A binder for the YdhG-like domain-containing protein of Acholeplasma laidlawii faced a surface that was both greasy and polar. The strands at this site were rich in tyrosines, whose rings invite burial while their hydroxyls still need hydrogen-bond partners. The adjoining loops added lysine charges and glycines with exposed backbone.

The target sequence was: MSVKEVVFVAKFESVESYLNSLSGKSLKYVETIRSLILNLNKDIHEYSAYGLLAYKVNGYTCYIGGFANHVGIYGPISDVIKLYKEPLQSYKVSKGTIQFPLDKPLDLMLIEKIIKTSLHL

The starting design, a helical minibinder of 67 residues, was: MSPNEEALAELRKLMRAFVEDGAMTREEFDEHVQDLRDDGITNVNIVGIMKDLLPNARLAKREAEAQ

All structures and changes in binding described here came from computer prediction, and none was measured in the lab. The binder met the target mainly through its second and third helices. Each mutant was made from the incumbent, meaning the best design up to that point, and its mutations were carried forward only if it became the new incumbent.

Glu31→Tyr + Asn56→Leu gave a poorer predicted binder than the starting design. In helix 2, Glu31 had rested against the target's Ser94. In helix 3, Asn56 had touched target Tyr60 and hydrogen-bonded to the backbone of target Thr61. A leucine side chain cannot make that bond, which may have contributed, but the mutant could not be placed reliably and the two effects could not be separated.

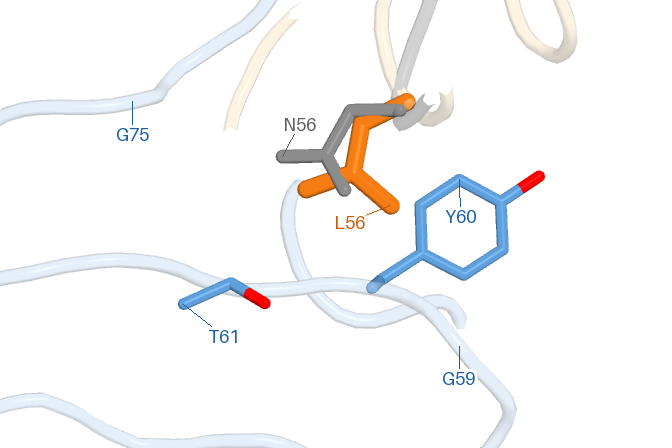
Asn56→Leu is overlaid on the earlier pose, with the old side chain gray, the new one orange, and target Gly59, Tyr60, Thr61 and Gly75 blue. The close-ups each come from a single predicted structure, whose polar contacts are dashed; the text follows the consensus of the predictions, so the two can differ.

Gly48→Val, on its own, was inferior by the score. This helix 3 glycine had only grazed the target's Tyr50 and Tyr63. No dependable complex emerged with valine, so the explanation remained an inference: a branched side chain may have crowded a spot where the helix passed close to the rings.

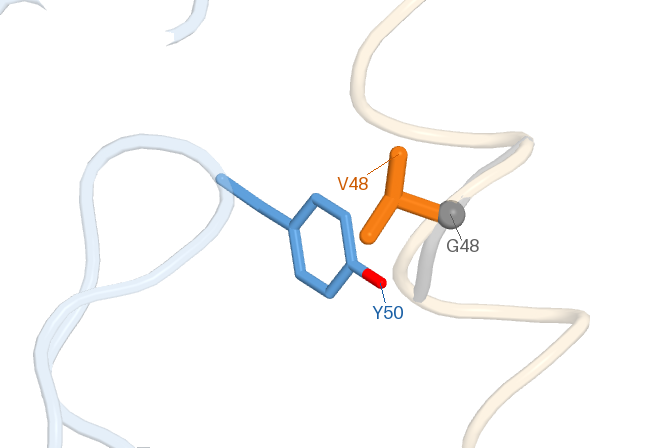
Gly48→Val is overlaid on the earlier pose beside target Tyr50.

Glu6→Gln + Glu28→Gly also lowered predicted binding. Glu6, in helix 1, had no lasting contact with the target, whereas Glu28, in helix 2, formed a salt bridge with target Lys95. Glycine removed that charge and may have loosened the helix, making position 28 the likelier cause, although the mutant's placement was uncertain.

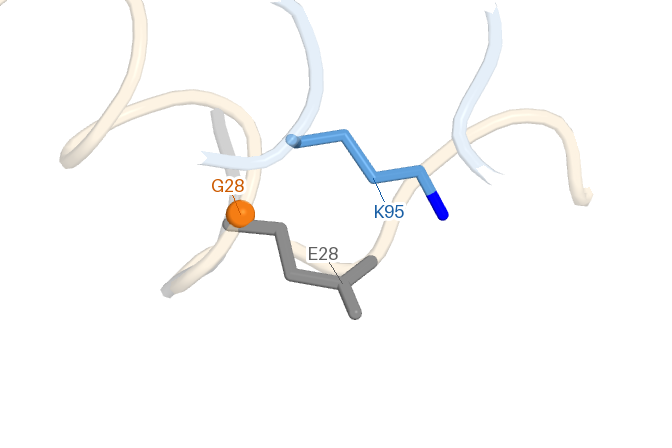
Glu28→Gly is overlaid on the earlier pose beside target Lys95.

Leu36→Phe + Asp39→Tyr produced a far poorer predicted binder. Both positions lay in helix 2, where Leu36 had leaned on target Tyr74, and Asp39 had touched target Phe67 while hydrogen-bonding to target His70, Tyr74 and Gln99. The mutant had no trustworthy binding mode. The added rings plausibly overfilled this region and displaced its polar network.

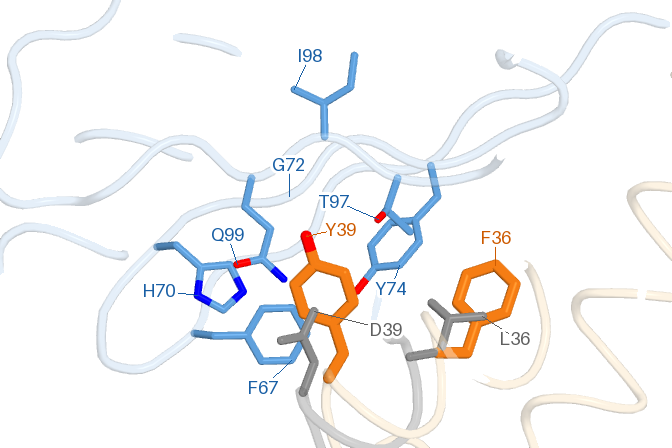
Leu36→Phe + Asp39→Tyr is shown with target Phe67, His70, Tyr74 and Gln99.

With Asn56→His + Ala60→Gly, the design was inferior by the score. Asn56 had bonded to the target backbone, and the backbone of the binder's Ala60 had bonded to the target's Tyr60. Histidine may have been too bulky, or glycine may have destabilized helix 3, but the modelled complex was too uncertain to tell.

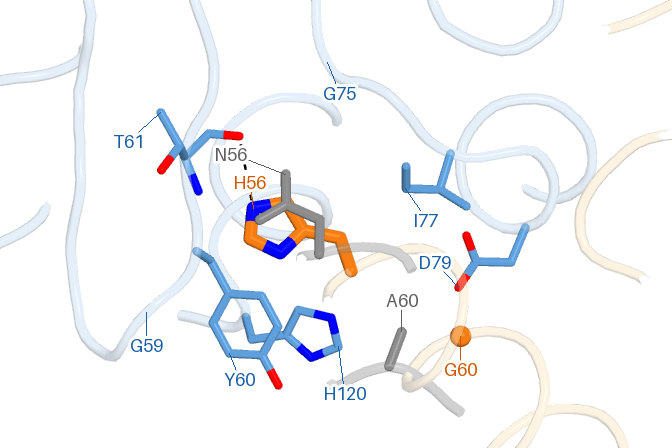
Asn56→His + Ala60→Gly is shown with target Gly59, Tyr60, Thr61 and His120.

His32→Phe made a better predicted binder and became the incumbent. This helix 2 histidine had lain against target Gly96 and hydrogen-bonded to target Thr97. Phenylalanine gave up the bond, kept the glycine contact and reached target Tyr74, suggesting that a flat nonpolar ring suited this patch. Elsewhere, binder Asp35 gained a salt bridge to target Lys92, and binder Leu53 met target Ile77. The improvement came despite the loss of Glu28's salt bridge and of Asp39's bond to target Gln99.

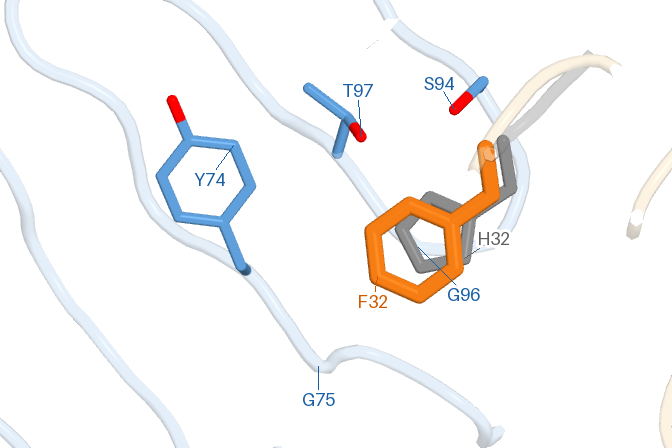
His32→Phe is shown with target Tyr74, Gly75, Ser94, Gly96 and Thr97.

Phe32→Tyr + Asn56→His was inferior to the new incumbent by the score. Tyr32 hydrogen-bonded to the backbone of target Gly75 and Gly96 but no longer touched target Tyr74. His56 bonded to the backbone of target Gly59 instead of Thr61. Meanwhile, the binder's Ile49 and Leu53 both lost contact with target Tyr63, so the new hydrogen bonds may have come at the expense of helix 3 packing.

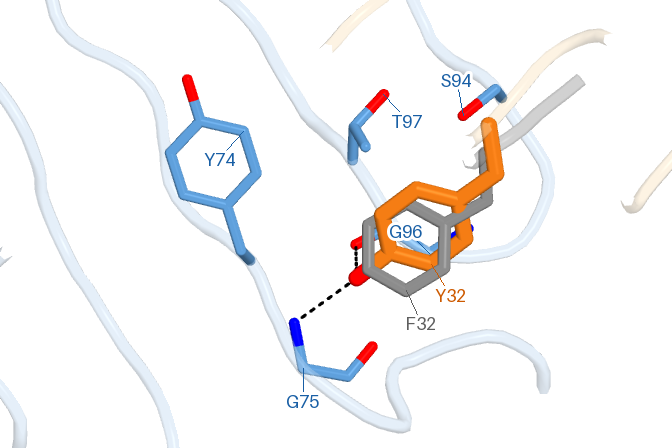
Phe32→Tyr is shown with target Tyr74, Gly75, Gly96 and Thr97.

Predicted binding fell sharply with Phe32→Leu + Asp35→Arg. Leucine removed the ring that had covered target Tyr74 and Gly96. Arginine replaced an aspartate that had bonded to target Ser94 and paired with target Lys92. Repulsion from that lysine was a reasonable suspicion, but with both changes present and no reliable structure it stayed unproven.

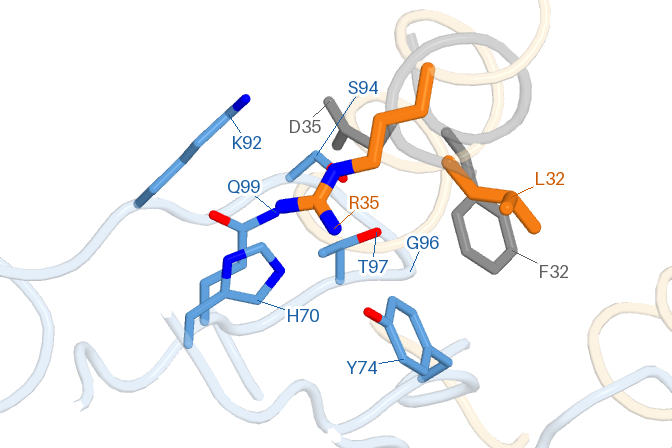
Phe32→Leu + Asp35→Arg is overlaid on the earlier pose near target Tyr74, Lys92, Ser94 and Gly96.

Asn45→Val + Ala60→Thr, both in helix 3, yielded a much poorer predicted binder. Valine still touched target Tyr50, as asparagine had. The new threonine, however, only brushed target Tyr60, and the backbone hydrogen bond to that residue was gone. Binder Ile41 also lost target Leu52, and binder Leu53 lost target Ile77. Both replacements were beta-branched, a shape that helices tolerate poorly, which could have disturbed how the helix sat.

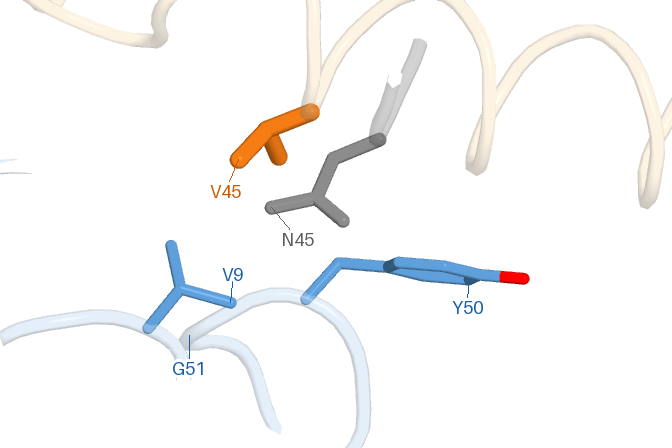
Asn45→Val is shown with target Val9, Tyr50 and Gly51.

Ala23→Met + Ile49→Arg was far inferior by the score. Ala23, in a binder loop, had made only glancing contact with target Ile77 and Lys95, while Ile49 had nestled among target Tyr50, Leu52 and Tyr63. Forcing a long, charged side chain into that hydrophobic cluster seemed the likelier problem, though no clear bound arrangement was predicted.

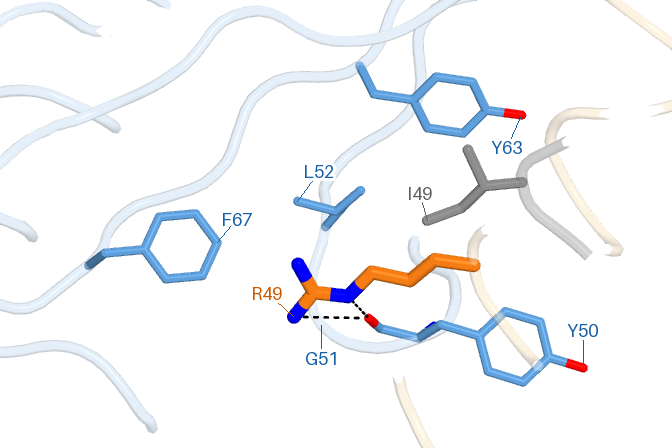
Ile49→Arg is shown with target Tyr50, Leu52, Tyr63 and Phe67.

Gly48→Ile + Ile49→Ala likewise gave a far poorer predicted binder. In the incumbent, the backbone of Gly48 had hydrogen-bonded to target Tyr50, next to the cluster occupied by Ile49. The mutant could not be positioned with confidence. It added bulk where valine had already fared badly and trimmed the neighbouring hydrophobic side chain, and either change could have hurt.

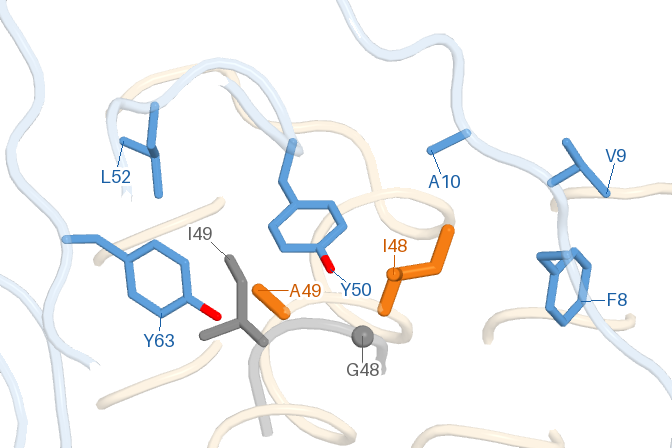
Gly48→Ile + Ile49→Ala is shown with target Val9, Tyr50, Leu52 and Tyr63.

Asn4→Glu + Asn56→Ser was superior by the score, and both mutations joined Phe32 in the incumbent. Position 4, in helix 1, had no persistent target contact before or after. Ser56 kept the contact with target Tyr60 and the bond to the backbone of target Thr61, and added a bond to the backbone of target Gly59. A small hydroxyl side chain probably fitted this stretch better than leucine or histidine had, although a contribution from Glu4 could not be excluded.

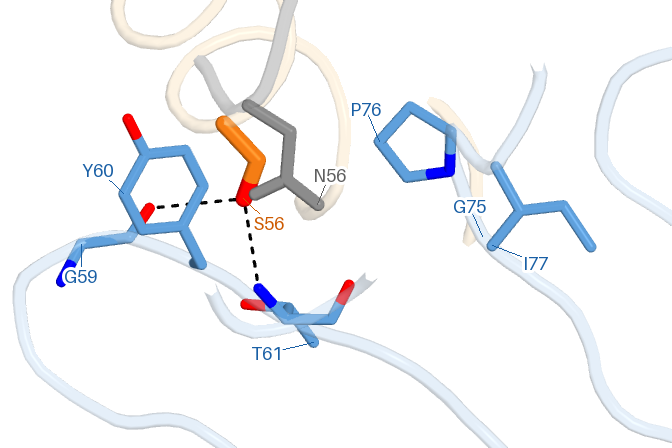
Asn56→Ser is shown with target Gly59, Tyr60, Thr61 and Pro76.

Met15→Arg + Glu28→Asp left the design a poorer predicted binder. Position 15, in helix 1, made no regular target contact in either form. Glu28's salt bridge to target Lys95 was present again in this incumbent, and the shorter aspartate touched the lysine without forming it. Binder Met24 also lost that lysine, and Asp35 lost its bridge to target Lys92. Reduced reach may have mattered, though His32→Phe had shown that a design could improve without the Glu28 bridge.

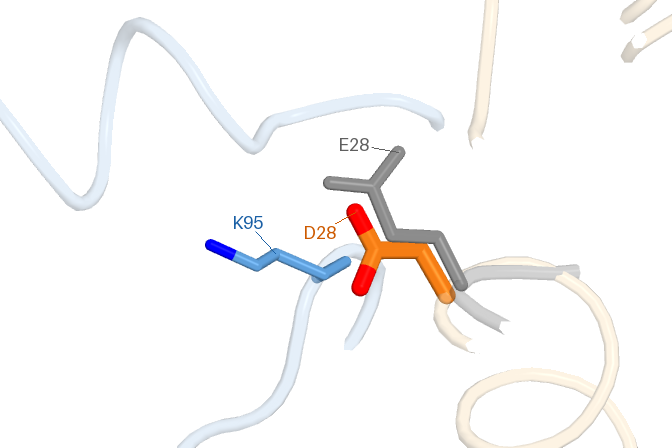
Glu28→Asp is shown with target Lys95.

Leu53→Asp + Leu59→Lys fell far below the incumbent by the score. In helix 3, Leu53 had been seated against target Thr61, Tyr63, Gly75 and Pro76, and aspartate retained only the proline. Lys59 kept leucine's contact with target Tyr60 but lost target Gly59. The binder's Phe32, Asp35 and Ser56 each lost an interaction too. The cost of putting a carboxylate in a largely nonpolar seat was the most plausible explanation.

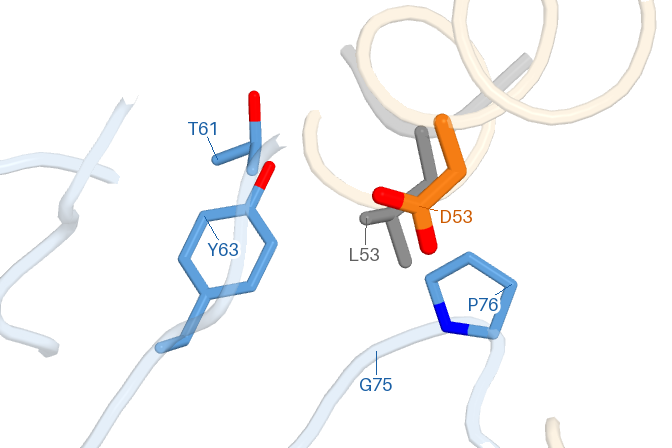
Leu53→Asp is shown with target Thr61, Tyr63, Gly75 and Pro76.

Phe32→Tyr + Asp39→Ala resulted in a much poorer predicted binder. Tyr32 again bonded to the backbone of target Gly75 and Gly96 and again lost target Tyr74. Ala39 stayed against target Phe67 but could not hydrogen-bond to target His70 or Tyr74, and Asp35's salt bridge disappeared. Tyrosine's new bonds evidently did not offset these losses, although it was never tested alone.

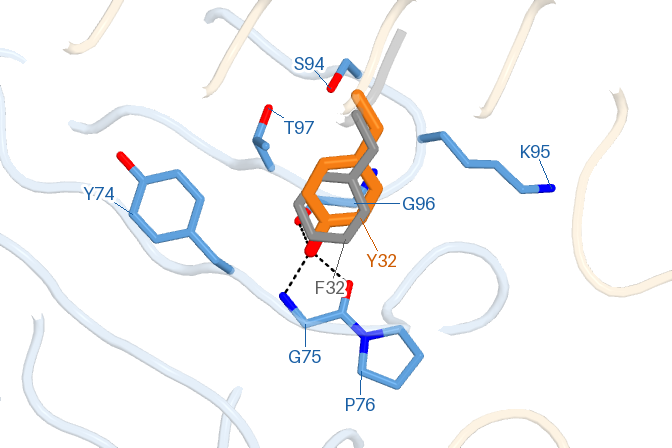
Phe32→Tyr is shown with target Tyr74, Gly75, Pro76 and Gly96.

Thr42→Ser + Pro55→Lys gave a better predicted binder, which took over as the incumbent. Neither loop position 42 nor helix 3 position 55 held a steady contact with the target, before or after. The contacts did not explain the gain, since packing was actually lost between binder Phe32 and target Tyr74, binder Ile49 and target Leu52, and binder Asp52 and target Tyr50. Removing a proline from within a helix may have steadied the fold, but that mutation was not isolated.

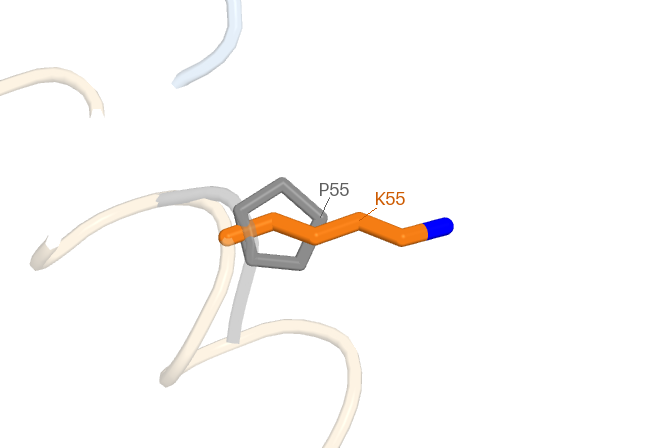
Pro55→Lys is shown with no target residue near enough to be drawn.

The single mutation Asp39→Leu was inferior by the score. Leucine lay against target Phe67 and Tyr74 but forfeited aspartate's hydrogen bonds to target His70 and Tyr74. Binder Asp52 also lost a bond to target Tyr50. Because leucine and aspartate branch alike, this was the clearest sign that the position needed polar chemistry, consistent with the tyrosine and alanine mutants.

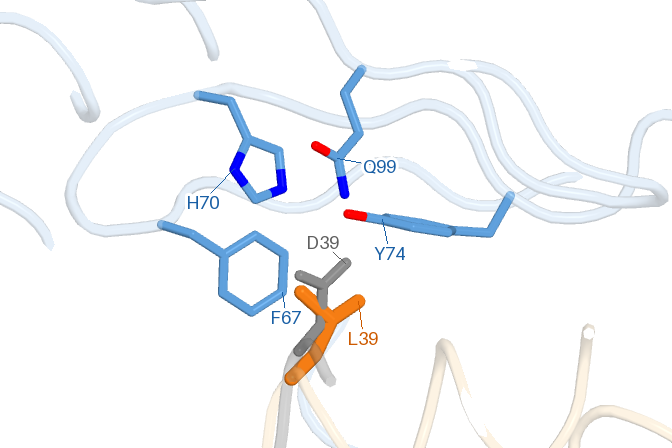
Asp39→Leu is shown with target Phe67, His70, Tyr74 and Gln99.

Ile49→Thr + Glu63→Phe made a far poorer predicted binder. The smaller, more polar Thr49 kept target Tyr63 but lost target Tyr50. Farther along helix 3, Glu63 had both touched and hydrogen-bonded to target Tyr60, which phenylalanine scarcely reached. New contacts from binder Phe32 and Asp35 to target Thr97 did not compensate, and either mutation could have driven the decline.

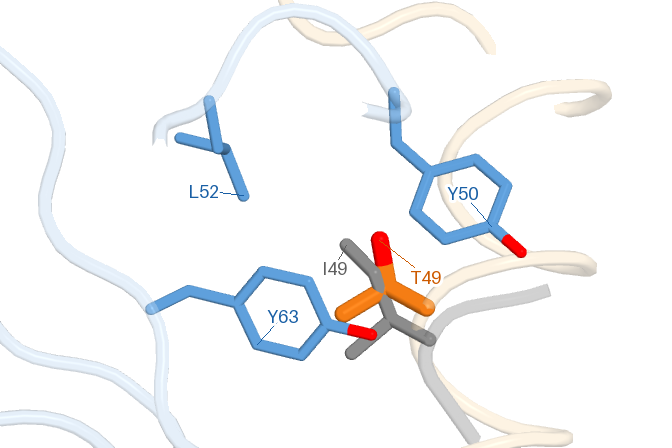
Ile49→Thr is shown with target Tyr50, Leu52 and Tyr63.

The best design overall was therefore the incumbent carrying Asn4→Glu + His32→Phe + Thr42→Ser + Pro55→Lys + Asn56→Ser. It was a far better predicted binder than the starting design, and its interface was modelled with confidence.

Its sequence was: MSPEEEALAELRKLMRAFVEDGAMTREEFDEFVQDLRDDGISNVNIVGIMKDLLKSARLAKREAEAQ

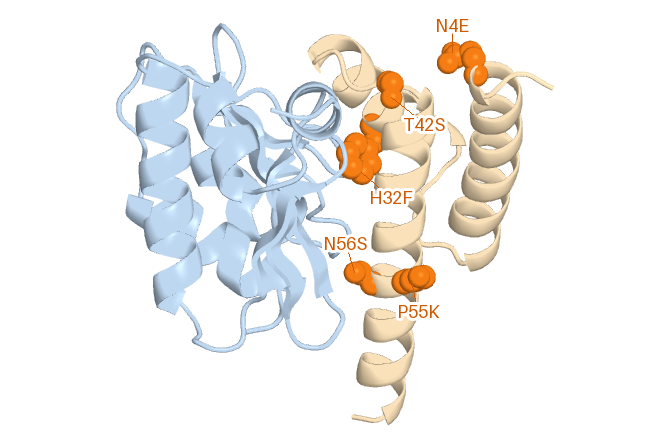
The whole final complex is shown with the target pale blue, the binder pale orange, and the side chains that differ from the start as orange spheres.

Along binder helix 2, the predictions favored a nonpolar ring set among acidic side chains. Phe32 lay over target Gly96 and was the only improvement traced to a single mutation. Asp35 bonded to target Ser94, Leu36 covered target Tyr74, and Asp39 bonded to target His70 and Tyr74. Glu28, together with Met24 in the nearby loop, met target Lys95.

Along helix 3, they favored glycine at 48 and hydrophobic side chains at 49 and 53, against target Tyr50, Tyr63 and Gly75, with binder Asp52 hydrogen-bonding to those tyrosines. A small polar residue at 56 suited the backbone of target Gly59 and Thr61, while the binder's Leu59, Ala60 and Glu63 gathered around target Tyr60. Replacing the proline at 55 may also have helped.

The predictions argued most directly against valine at 48 and leucine at 39. Less directly, because the mutations came in pairs, they disfavored charged or smaller residues at 49, an acid at 53, a positive charge at 35, shorter residues at 28, tyrosine or leucine at 32, leucine or histidine at 56, and glycine or threonine at 60. Overall, they favored covering the target's rings with nonpolar side chains while keeping polar partners for its tyrosine hydroxyls.